# Designing a minibinder for sorting nexin-15

The target is sorting nexin-15.

Target sequence: MSRQAKDDFLRHYTVSDPRTHPKGYTEYKVTAQFISKKDPEDVKEVVVWKRYSDFHKLHGDLAYTHRNLFRRLEEFPAFPRAQVFGRFEASVIEERRKGAEDLLRFTVHIPALNNSPQLKEFFRGGEVTRPSEASRDLHILPPPLIPTPLPTPPGSSLTSDLWQ

Starting binder: GEEELIKEFLDEDNEEALRLFRKILRFFRRLFRRLRKRGLSKEEIFRIFKREARKFAKSSRDYRMFLRFLKRWIKRQ

In silico complex, binder last:
């Protein structure tokens, strides 16, 4: 990837809004916010919905990359272990949300992880939007624990341009 | 087969979860064999399984899902 195009954006990750997928598993809203260094009002968001196993795989892939490059395993963030029971407990859902968010935020300052093919693939097909001022004020309503309907329709995506 | 039931229940597609659940299922498989050898019907065995399942699944949602799995699993035996 071009160094200069890539370095023009600050990245900020959030993991939020856990919901129950129709198949019964918890899904999380994963938001990658890109803020132009040249024009801070130029903010784009990429949104994907991901489940625990997606984060577990990403964590393993990034841990492998990190170990091979830095040989300092104690600095890589831990991630919640797989569970047979308890996955519907609010504390487990929150622990997994925080672990996923910590993982993504860790990548921001490590170019080998931030630019990894695995992280790019994780966001493939994400909806690209421009946030409103209302979105920035942090919606305080609690996330629904069991949303039944699927979320918003797909919009046009520029995901590959943001990751180039 | 049994593997499909396990993956449907776990809803966590990874080897660690599968390994953990197979240990739990080994307990229920041994119990099933013992109780069948003593002449209990599948219905009587399921009643016992309900009591044992509470030791593993504490929340009501986990318990209901685990019982659904065990009921289907017993039918296949």
């Amino acid at each position: 990837m071009s160094r200069q195009a890539k370095d023009d954006f600050l990245r900020h990750y959030t993991v939020s809004d856990p919901r129950t997928h129709p198949k019964g598993y918890t899904e999380y809203k994963v938001t990658a916010q890109f803020i132009s260094k040249k024009d801070p009002e130029d903010v784009k968001e990429v949104v994907v919905w991901k489940r625990y196993s997606d984060f577990h795989k990403l964590h393993g892939d990034l841990a492998y990359t990190h170990r091979n490059l830095f040989r300092r395993l104690e600095e890589f963030p831990a991630f919640p272990r797989a569970q047979v029971f308890g996955r519907f407990e609010a504390s487990v859902i929150e622990e997994r949300r925080k672990g996923a968010e910590d993982l993504l935020r860790f990548t921001v300052h490590i170019p080998a992880l931030n630019n990894s093919p695995q992280l790019k693939e994780f966001f493939r097909g994400g909806e690209v939007t421009r946030p409103s001022e209302a979105s920035r004020d942090l919606h305080i309503l609690p996330p629904p624990l069991i949303p039944t309907p699927l979320p918003t329709p797909p919009g046009s995506s520029l995901t590959s341009d943001l990751w180039q | 087969g049994e593997e499909e039931l396990i993956k449907e229940f776990l809803d966590e597609d990874n080897e660690e979860a599968l390994r953990l659940f197979r240990k739990i299922l080994r307990f229920f498989r041994r119990l099933f064999r013992r109780l069948r050898k003593r002449g209990l019907s599948k219905e009587e065995i399921f009643r016992i399984f309900k009591r044992e399942a509470r030791k593993f699944a504490k929340s009501s949602r986990d318990y209901r899902m685990f019982l659904r799995f065990l009921k289907r699993w017993i039918k296949r035996q």

Every structure and outcome here comes from prediction, with no affinity measured.

## The loop after helix 1

The first design changes the binder's Leu10 to Met and Glu12 to Tyr. Leu10 rests on target Val84, while Glu12 lies against target Tyr52 and forms a salt bridge with Arg96. The modelled interface is about as good as before. Met10 keeps the Val84 contact and Tyr12 finds no lasting partner, but new polar contacts elsewhere may compensate. The parent sequence stays.

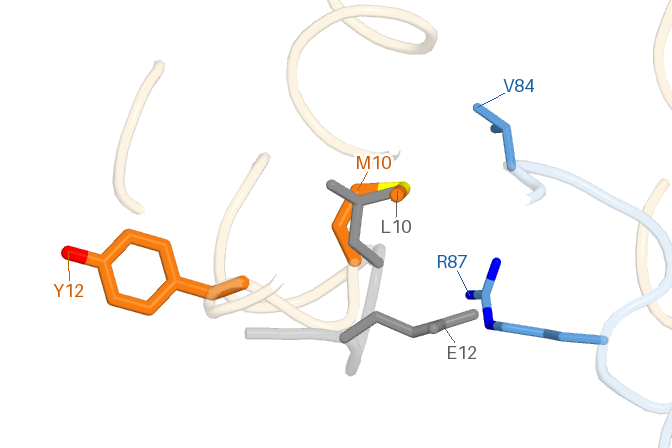
Leu10 to Met and Glu12 to Tyr near target Val84 and Arg87, with the old binder overlaid on the new pose (old side chains gray, new orange, target blue). Only one of the repeated predictions is pictured each time, with dashes for its possible hydrogen bonds; the text counts only contacts that most of the models share.

Next, Glu12 to Asp shortens that same partner of target Tyr52 and Arg96. There is no clear predicted change, so it is not kept. Asp12 trades both contacts for target Ser53.

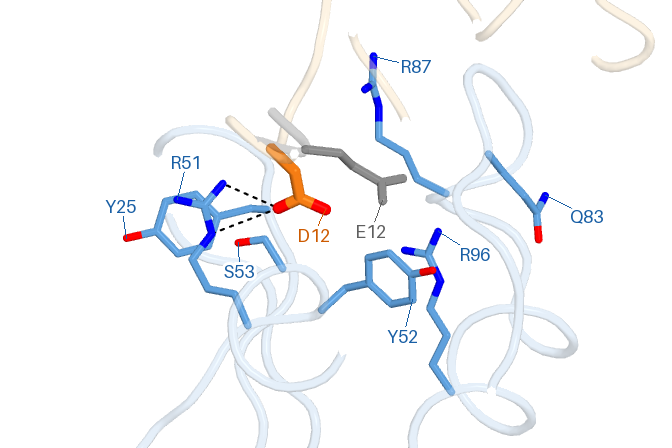
Glu12 to Asp among target residues including Tyr52, Ser53 and Arg96.

Glu12 to Asn is then paired with Asp62 to Asn. Asp62, in helix 4, touches target Phe85 and hydrogen-bonds to the Gly86 backbone, close to the like-charged Glu89. This design is a poorer predicted binder, with no reliable placement on the target. Both mutations remove a negative charge, and their effects cannot be separated.

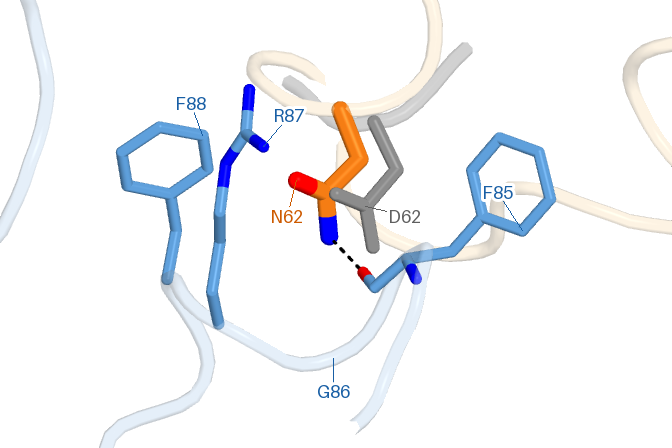
Asp62 to Asn beside target Phe85, Gly86, Arg87 and Phe88.

Asn14 to Val replaces a loop residue that only grazes target Tyr52, His56 and Ala82. The result is a predicted gain, and Val14 enters the parent sequence. Contacts don't explain it: the valine has no consistent partner in this model, and binder Asp11 loses its salt bridge to target Arg51.

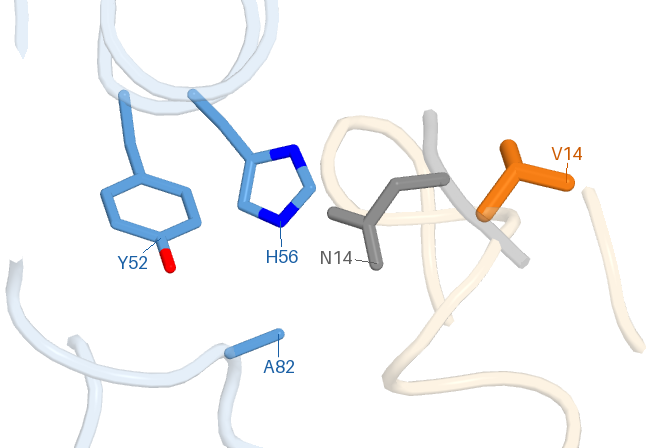
Asn14 to Val near target Tyr52, His56 and Ala82.

## Around target residues 81 to 88

Leu20 to Tyr comes with Asp62 to Gln. Leu20, in helix 2, brushes target Ala82 and Val84; Asp62 meets target Phe85, Phe88 and the Gly86 backbone. The pair is predicted to destabilize the complex, and the binding pose becomes uncertain. The bulky tyrosine, the lost carboxylate or both could be responsible.

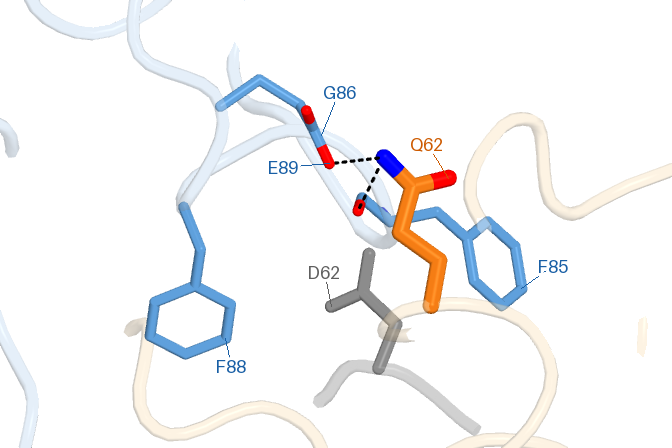
Asp62 to Gln with target Phe85, Gly86, Phe88 and Glu89.

Phe9 to Asp alters a helix 1 residue whose ring leans on target Phe85 and whose backbone hydrogen-bonds to target Arg87. A large predicted loss follows, leaving no trustworthy pose. A small charged group probably cannot replace a ring against this hydrophobic patch, where it would have to shed water for little return.

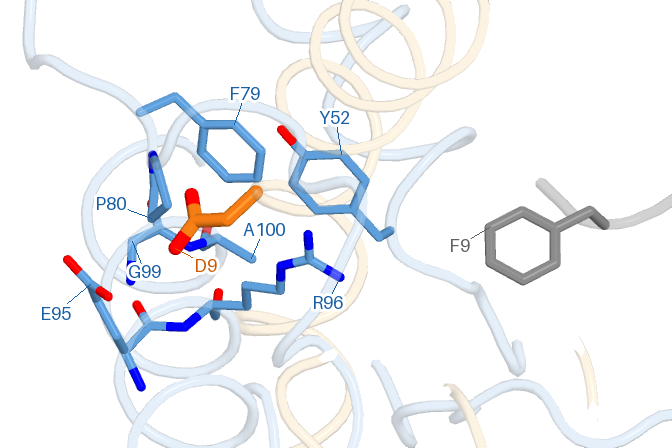
Phe9 to Asp, with the variant overlaid on the earlier pose and target residues including Tyr52, Phe79 and Arg96.

The next design combines Glu16 to Lys with Leu20 to Ala. Glu16, in helix 2, forms a salt bridge with target Arg81, hydrogen-bonds to His56 and touches Ala82, while Leu20 skims target Ala82 and Val84. It is expected to be a weaker binder, and the model cannot place it confidently. Either the charge reversal or the smaller side chain could matter.

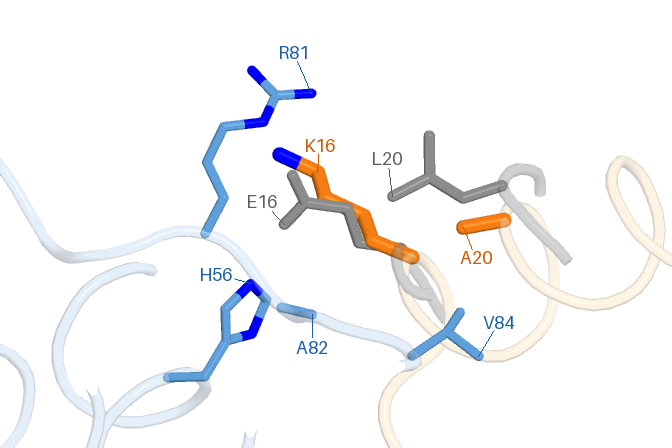
Glu16 to Lys and Leu20 to Ala near target His56, Arg81, Ala82 and Val84.

Glu16 to Lys on its own changes just the partner of target His56, Arg81 and Ala82. The modelled interface deteriorates here too. Lys16 holds none of those contacts, so this mutation is enough for a loss without Ala20.

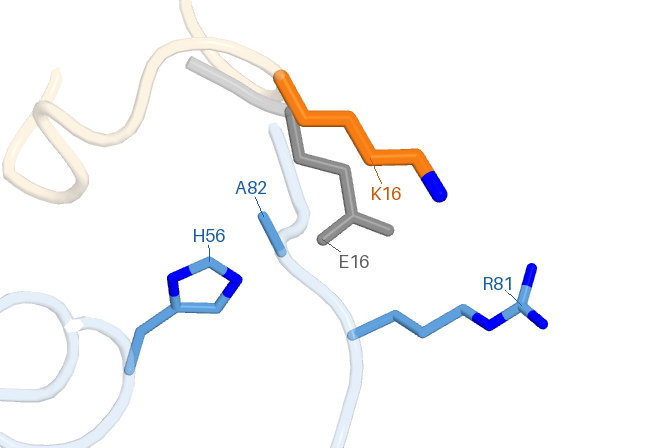
Glu16 to Lys with target His56, Arg81 and Ala82.

Glu16 to Arg puts a different base in that same spot. Again there is a predicted loss. Arg16 hydrogen-bonds to the backbone of target Ala82 but brings its positive charge close to Arg81. Both results suggest that this site favors an acid, and Glu16 stays.

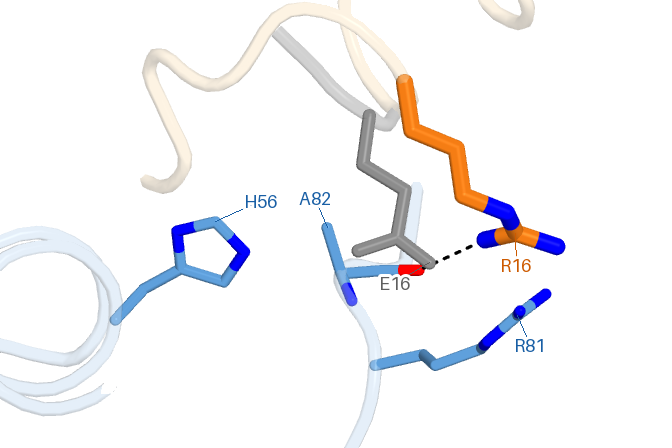
Glu16 to Arg with target His56, Arg81 and Ala82.

## The binder loop and the target's aromatic residues

Glu12 to Asp returns, now alongside Val14, with Glu12 still touching target Tyr52 and Arg96. This time the modelled interface improves, and Asp12 is carried forward. It keeps both contacts and adds a hydrogen bond to the backbone of target Gln83, while binder Asp11 regains its salt bridge to target Arg51. The shorter acid seems to fit this version of the loop better, so a neutral mutation can deserve a second try once its neighbors change.

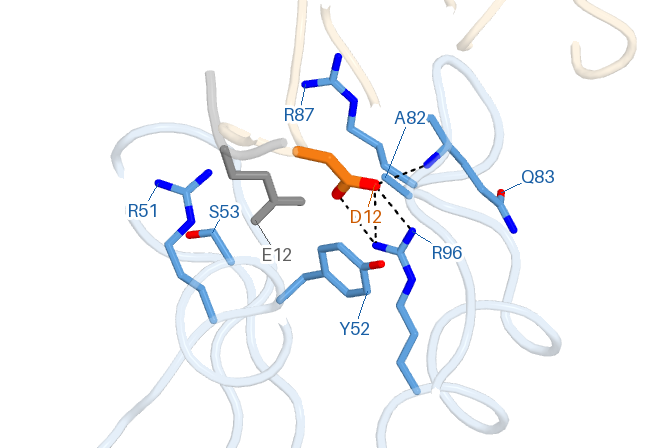
Glu12 to Asp among target residues including Arg51, Tyr52, Gln83 and Arg96.

Asp12 to Thr and Asp62 to Glu follow. Asp12 engages target Tyr52, Gln83 and Arg96, and Asp62 engages target Phe85 and Gly86. Predicted binding is essentially unchanged, and neither is kept. Thr12 only grazes target Arg51 and Ser53, whereas Glu62 retains the old contacts and adds target Phe88 and a hydrogen bond to the Arg87 backbone. A loss and a gain may be cancelling.

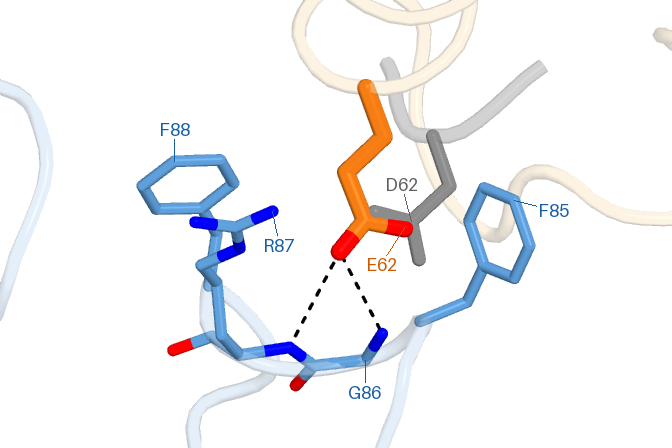
Asp62 to Glu beside target Phe85, Gly86, Arg87 and Phe88.

Phe9 to Trp is combined with Arg61 to Leu. Phe9 contacts target Phe85 and Arg87, and Arg61, in helix 4, lies along target Phe88. The design is a poorer predicted binder. Leu61 still meets Phe88 and Trp9 spreads across target Val84, Phe85 and Arg87, but binder Asp11 and Asp12 come away from target Tyr25 and Tyr52, respectively. The larger ring may displace the loop, though Leu61 could also be responsible.

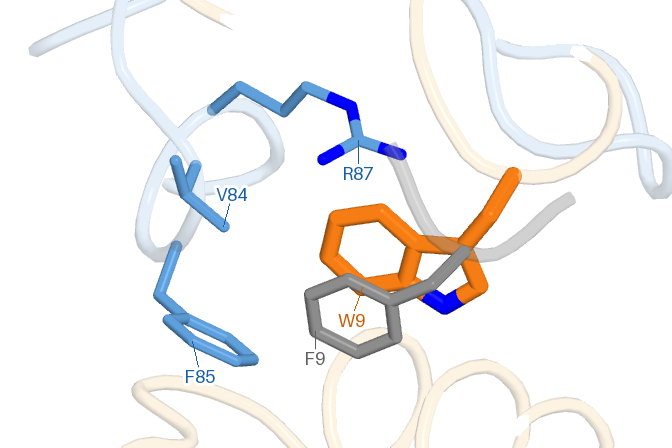
Phe9 to Trp against target Val84, Phe85 and Arg87.

Phe21 to Met changes a helix 2 residue that sits against target Val84. The modelled interface holds level, and Phe21 stays. Methionine makes the same contact, suggesting that it needs hydrophobic bulk more than a ring.

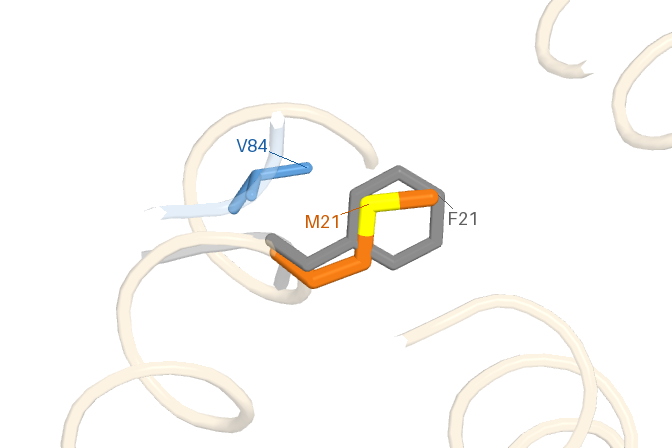
Phe21 to Met beside target Val84.

Asp13 to Pro arrives with Phe56 to Arg. Asp13 is a loop residue in faint contact with target Arg51 and Ser53, and Phe56, in helix 3, touches target Phe85. Together they give a large predicted gain, and both join the parent sequence. Pro13 only brushes Ser53, and Arg56 still lies against Phe85. However, binder Asp12 takes over the Arg51 salt bridge from Asp11 and gains contact with target Tyr25. Proline may stiffen the loop in a useful shape, but neither mutation is tested alone.

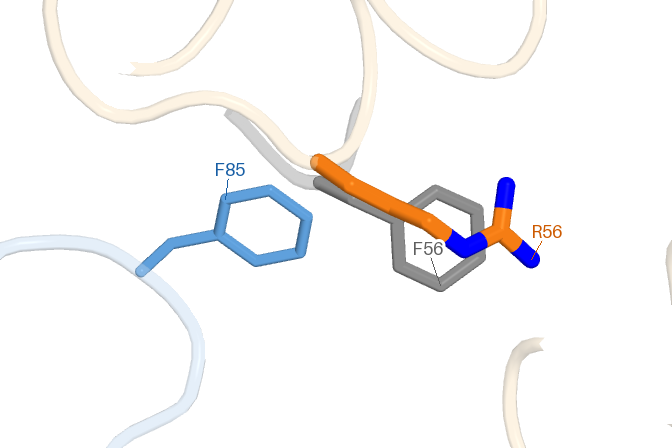
Phe56 to Arg beside target Phe85.

Phe66 to Tyr adds a hydroxyl to a helix 4 ring that contacts target Phe85. This is expected to be a much weaker binder. Tyr66 still touches Phe85, so the contacts offer no explanation. Perhaps the hydroxyl is buried without a hydrogen-bond partner.

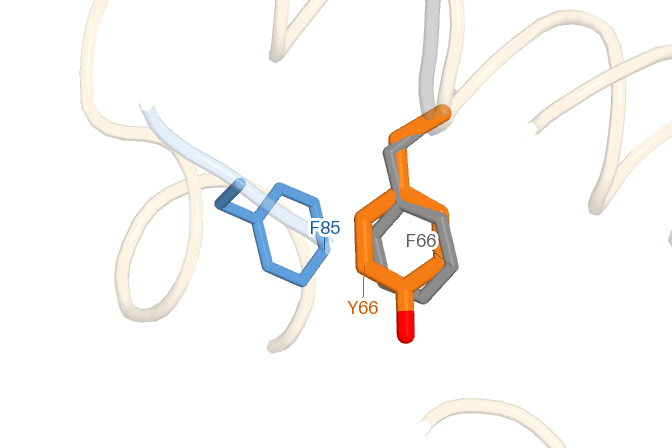
Phe66 to Tyr beside target Phe85.

Val14 to Thr is paired with Asp62 to Pro. Val14 by now nestles against target Tyr52, Ser53 and His56, and Asp62 still contacts target Phe85 and the Gly86 backbone. The modelled interface deteriorates sharply, with no dependable pose. Threonine makes a nonpolar contact more polar, while proline removes the carboxylate and may distort helix 4; either could contribute.

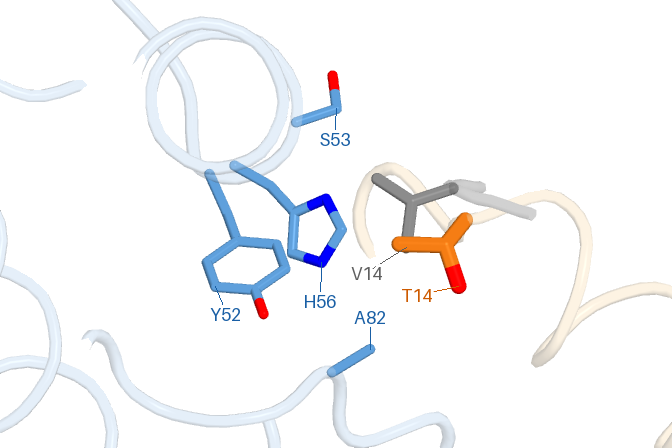
Val14 to Thr near target Tyr52, Ser53, His56 and Ala82.

## The loop's edge and helix 2

Asp11 to Met comes with Lys37 to Arg. Asp11 touches target Tyr25 and forms a salt bridge with Arg87, while Lys37, in helix 2, has no regular target contact. The pair is predicted to stabilize the complex, and both are kept. Met11 settles against target Gly24 and Phe88, and binder Ile24 picks up target Phe85. Arg37 still has no target partner, so the new nonpolar packing is the likelier cause, although it is not isolated.

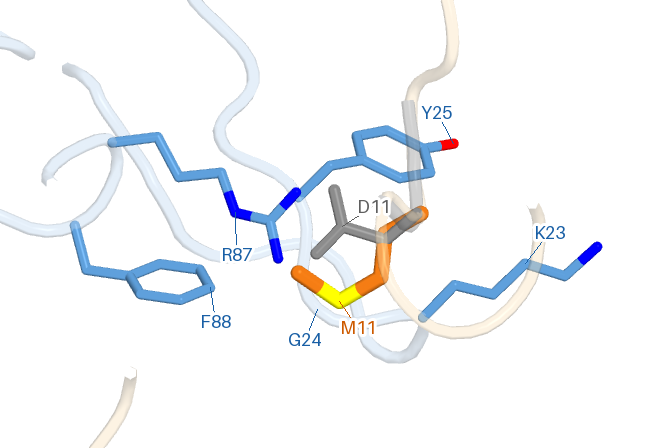
Asp11 to Met among target Lys23, Gly24, Tyr25, Arg87 and Phe88.

Ala17 to His and Leu20 to Ile change helix 2 residues that lightly touch target Ala82 and Val84, with Ala17 also near Gln83. Predicted binding hardly moves, and the parent sequence stays. His17 reaches target Tyr52, Ala82 and Gln83, hydrogen-bonding to the Gln83 backbone, and Ile20 fits against Val84. Binder Glu16 meanwhile loses contacts with target His56, Arg81 and Ala82, which may offset those additions.

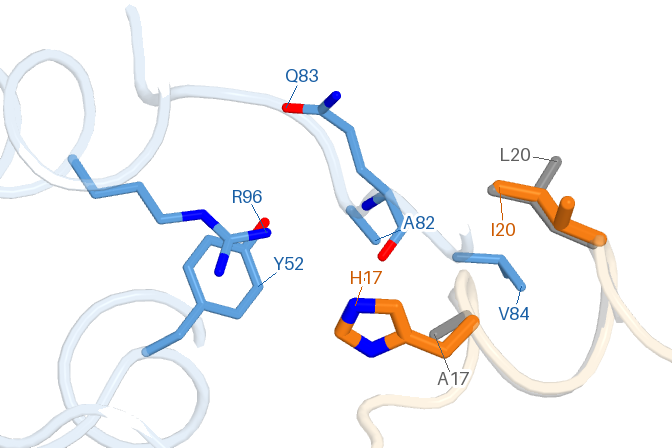
Ala17 to His and Leu20 to Ile near target Tyr52, Ala82, Gln83, Val84 and Arg96.

## What the target wants

The best design carries Met11, Asp12, Pro13, Val14, Arg37 and Arg56. It is a far better predicted binder than the starting sequence, with a confidently modelled interface.

Final sequence: GEEELIKEFLMDPVEEALRLFRKILRFFRRLFRRLRRRGLSKEEIFRIFKREARKRAKSSRDYRMFLRFLKRWIKRQ

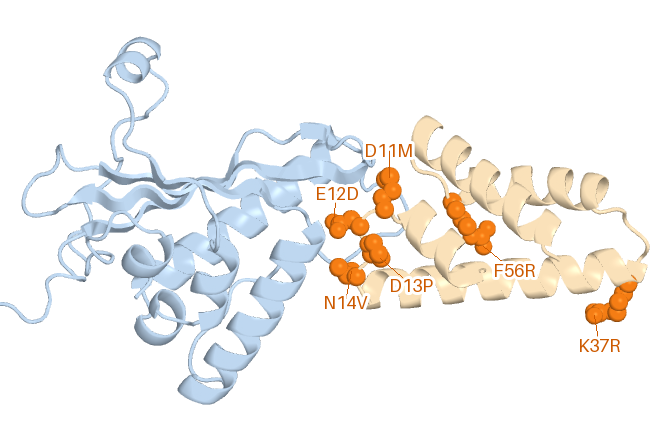
The final complex, with the target pale blue, the binder pale orange and the changed side chains as orange spheres.

The predictions favor a largely nonpolar cradle for target Val84, Phe85 and Phe88, built from binder Phe9, Leu10, Met11, Phe21, Ile24, Met65 and Phe66, with Arg56, Lys58 and Arg61 alongside. Methionine is tolerated at 10 and 21, but phenylalanine is the best residue tried at 9 and 66.

They also favor well-placed acids on the binder: Asp12 at target Arg51 and Ser53, Glu16 at target Arg81 and His56, and Asp or Glu at 62 against the target's Gly86 backbone. The evidence is clearest at 16, since 12 tolerates neutral residues in some combinations and 62 is only changed in pairs. In the binder loop, the preferred arrangement is Pro13 followed by a small hydrophobic Val14 against target Tyr52 and His56.

The changes to avoid, by these predictions, are an acid at 9, a base at 16 and tyrosine at 66. Asn, Gln and Pro at 62 are also suspect, as each appears only in a design with a predicted loss.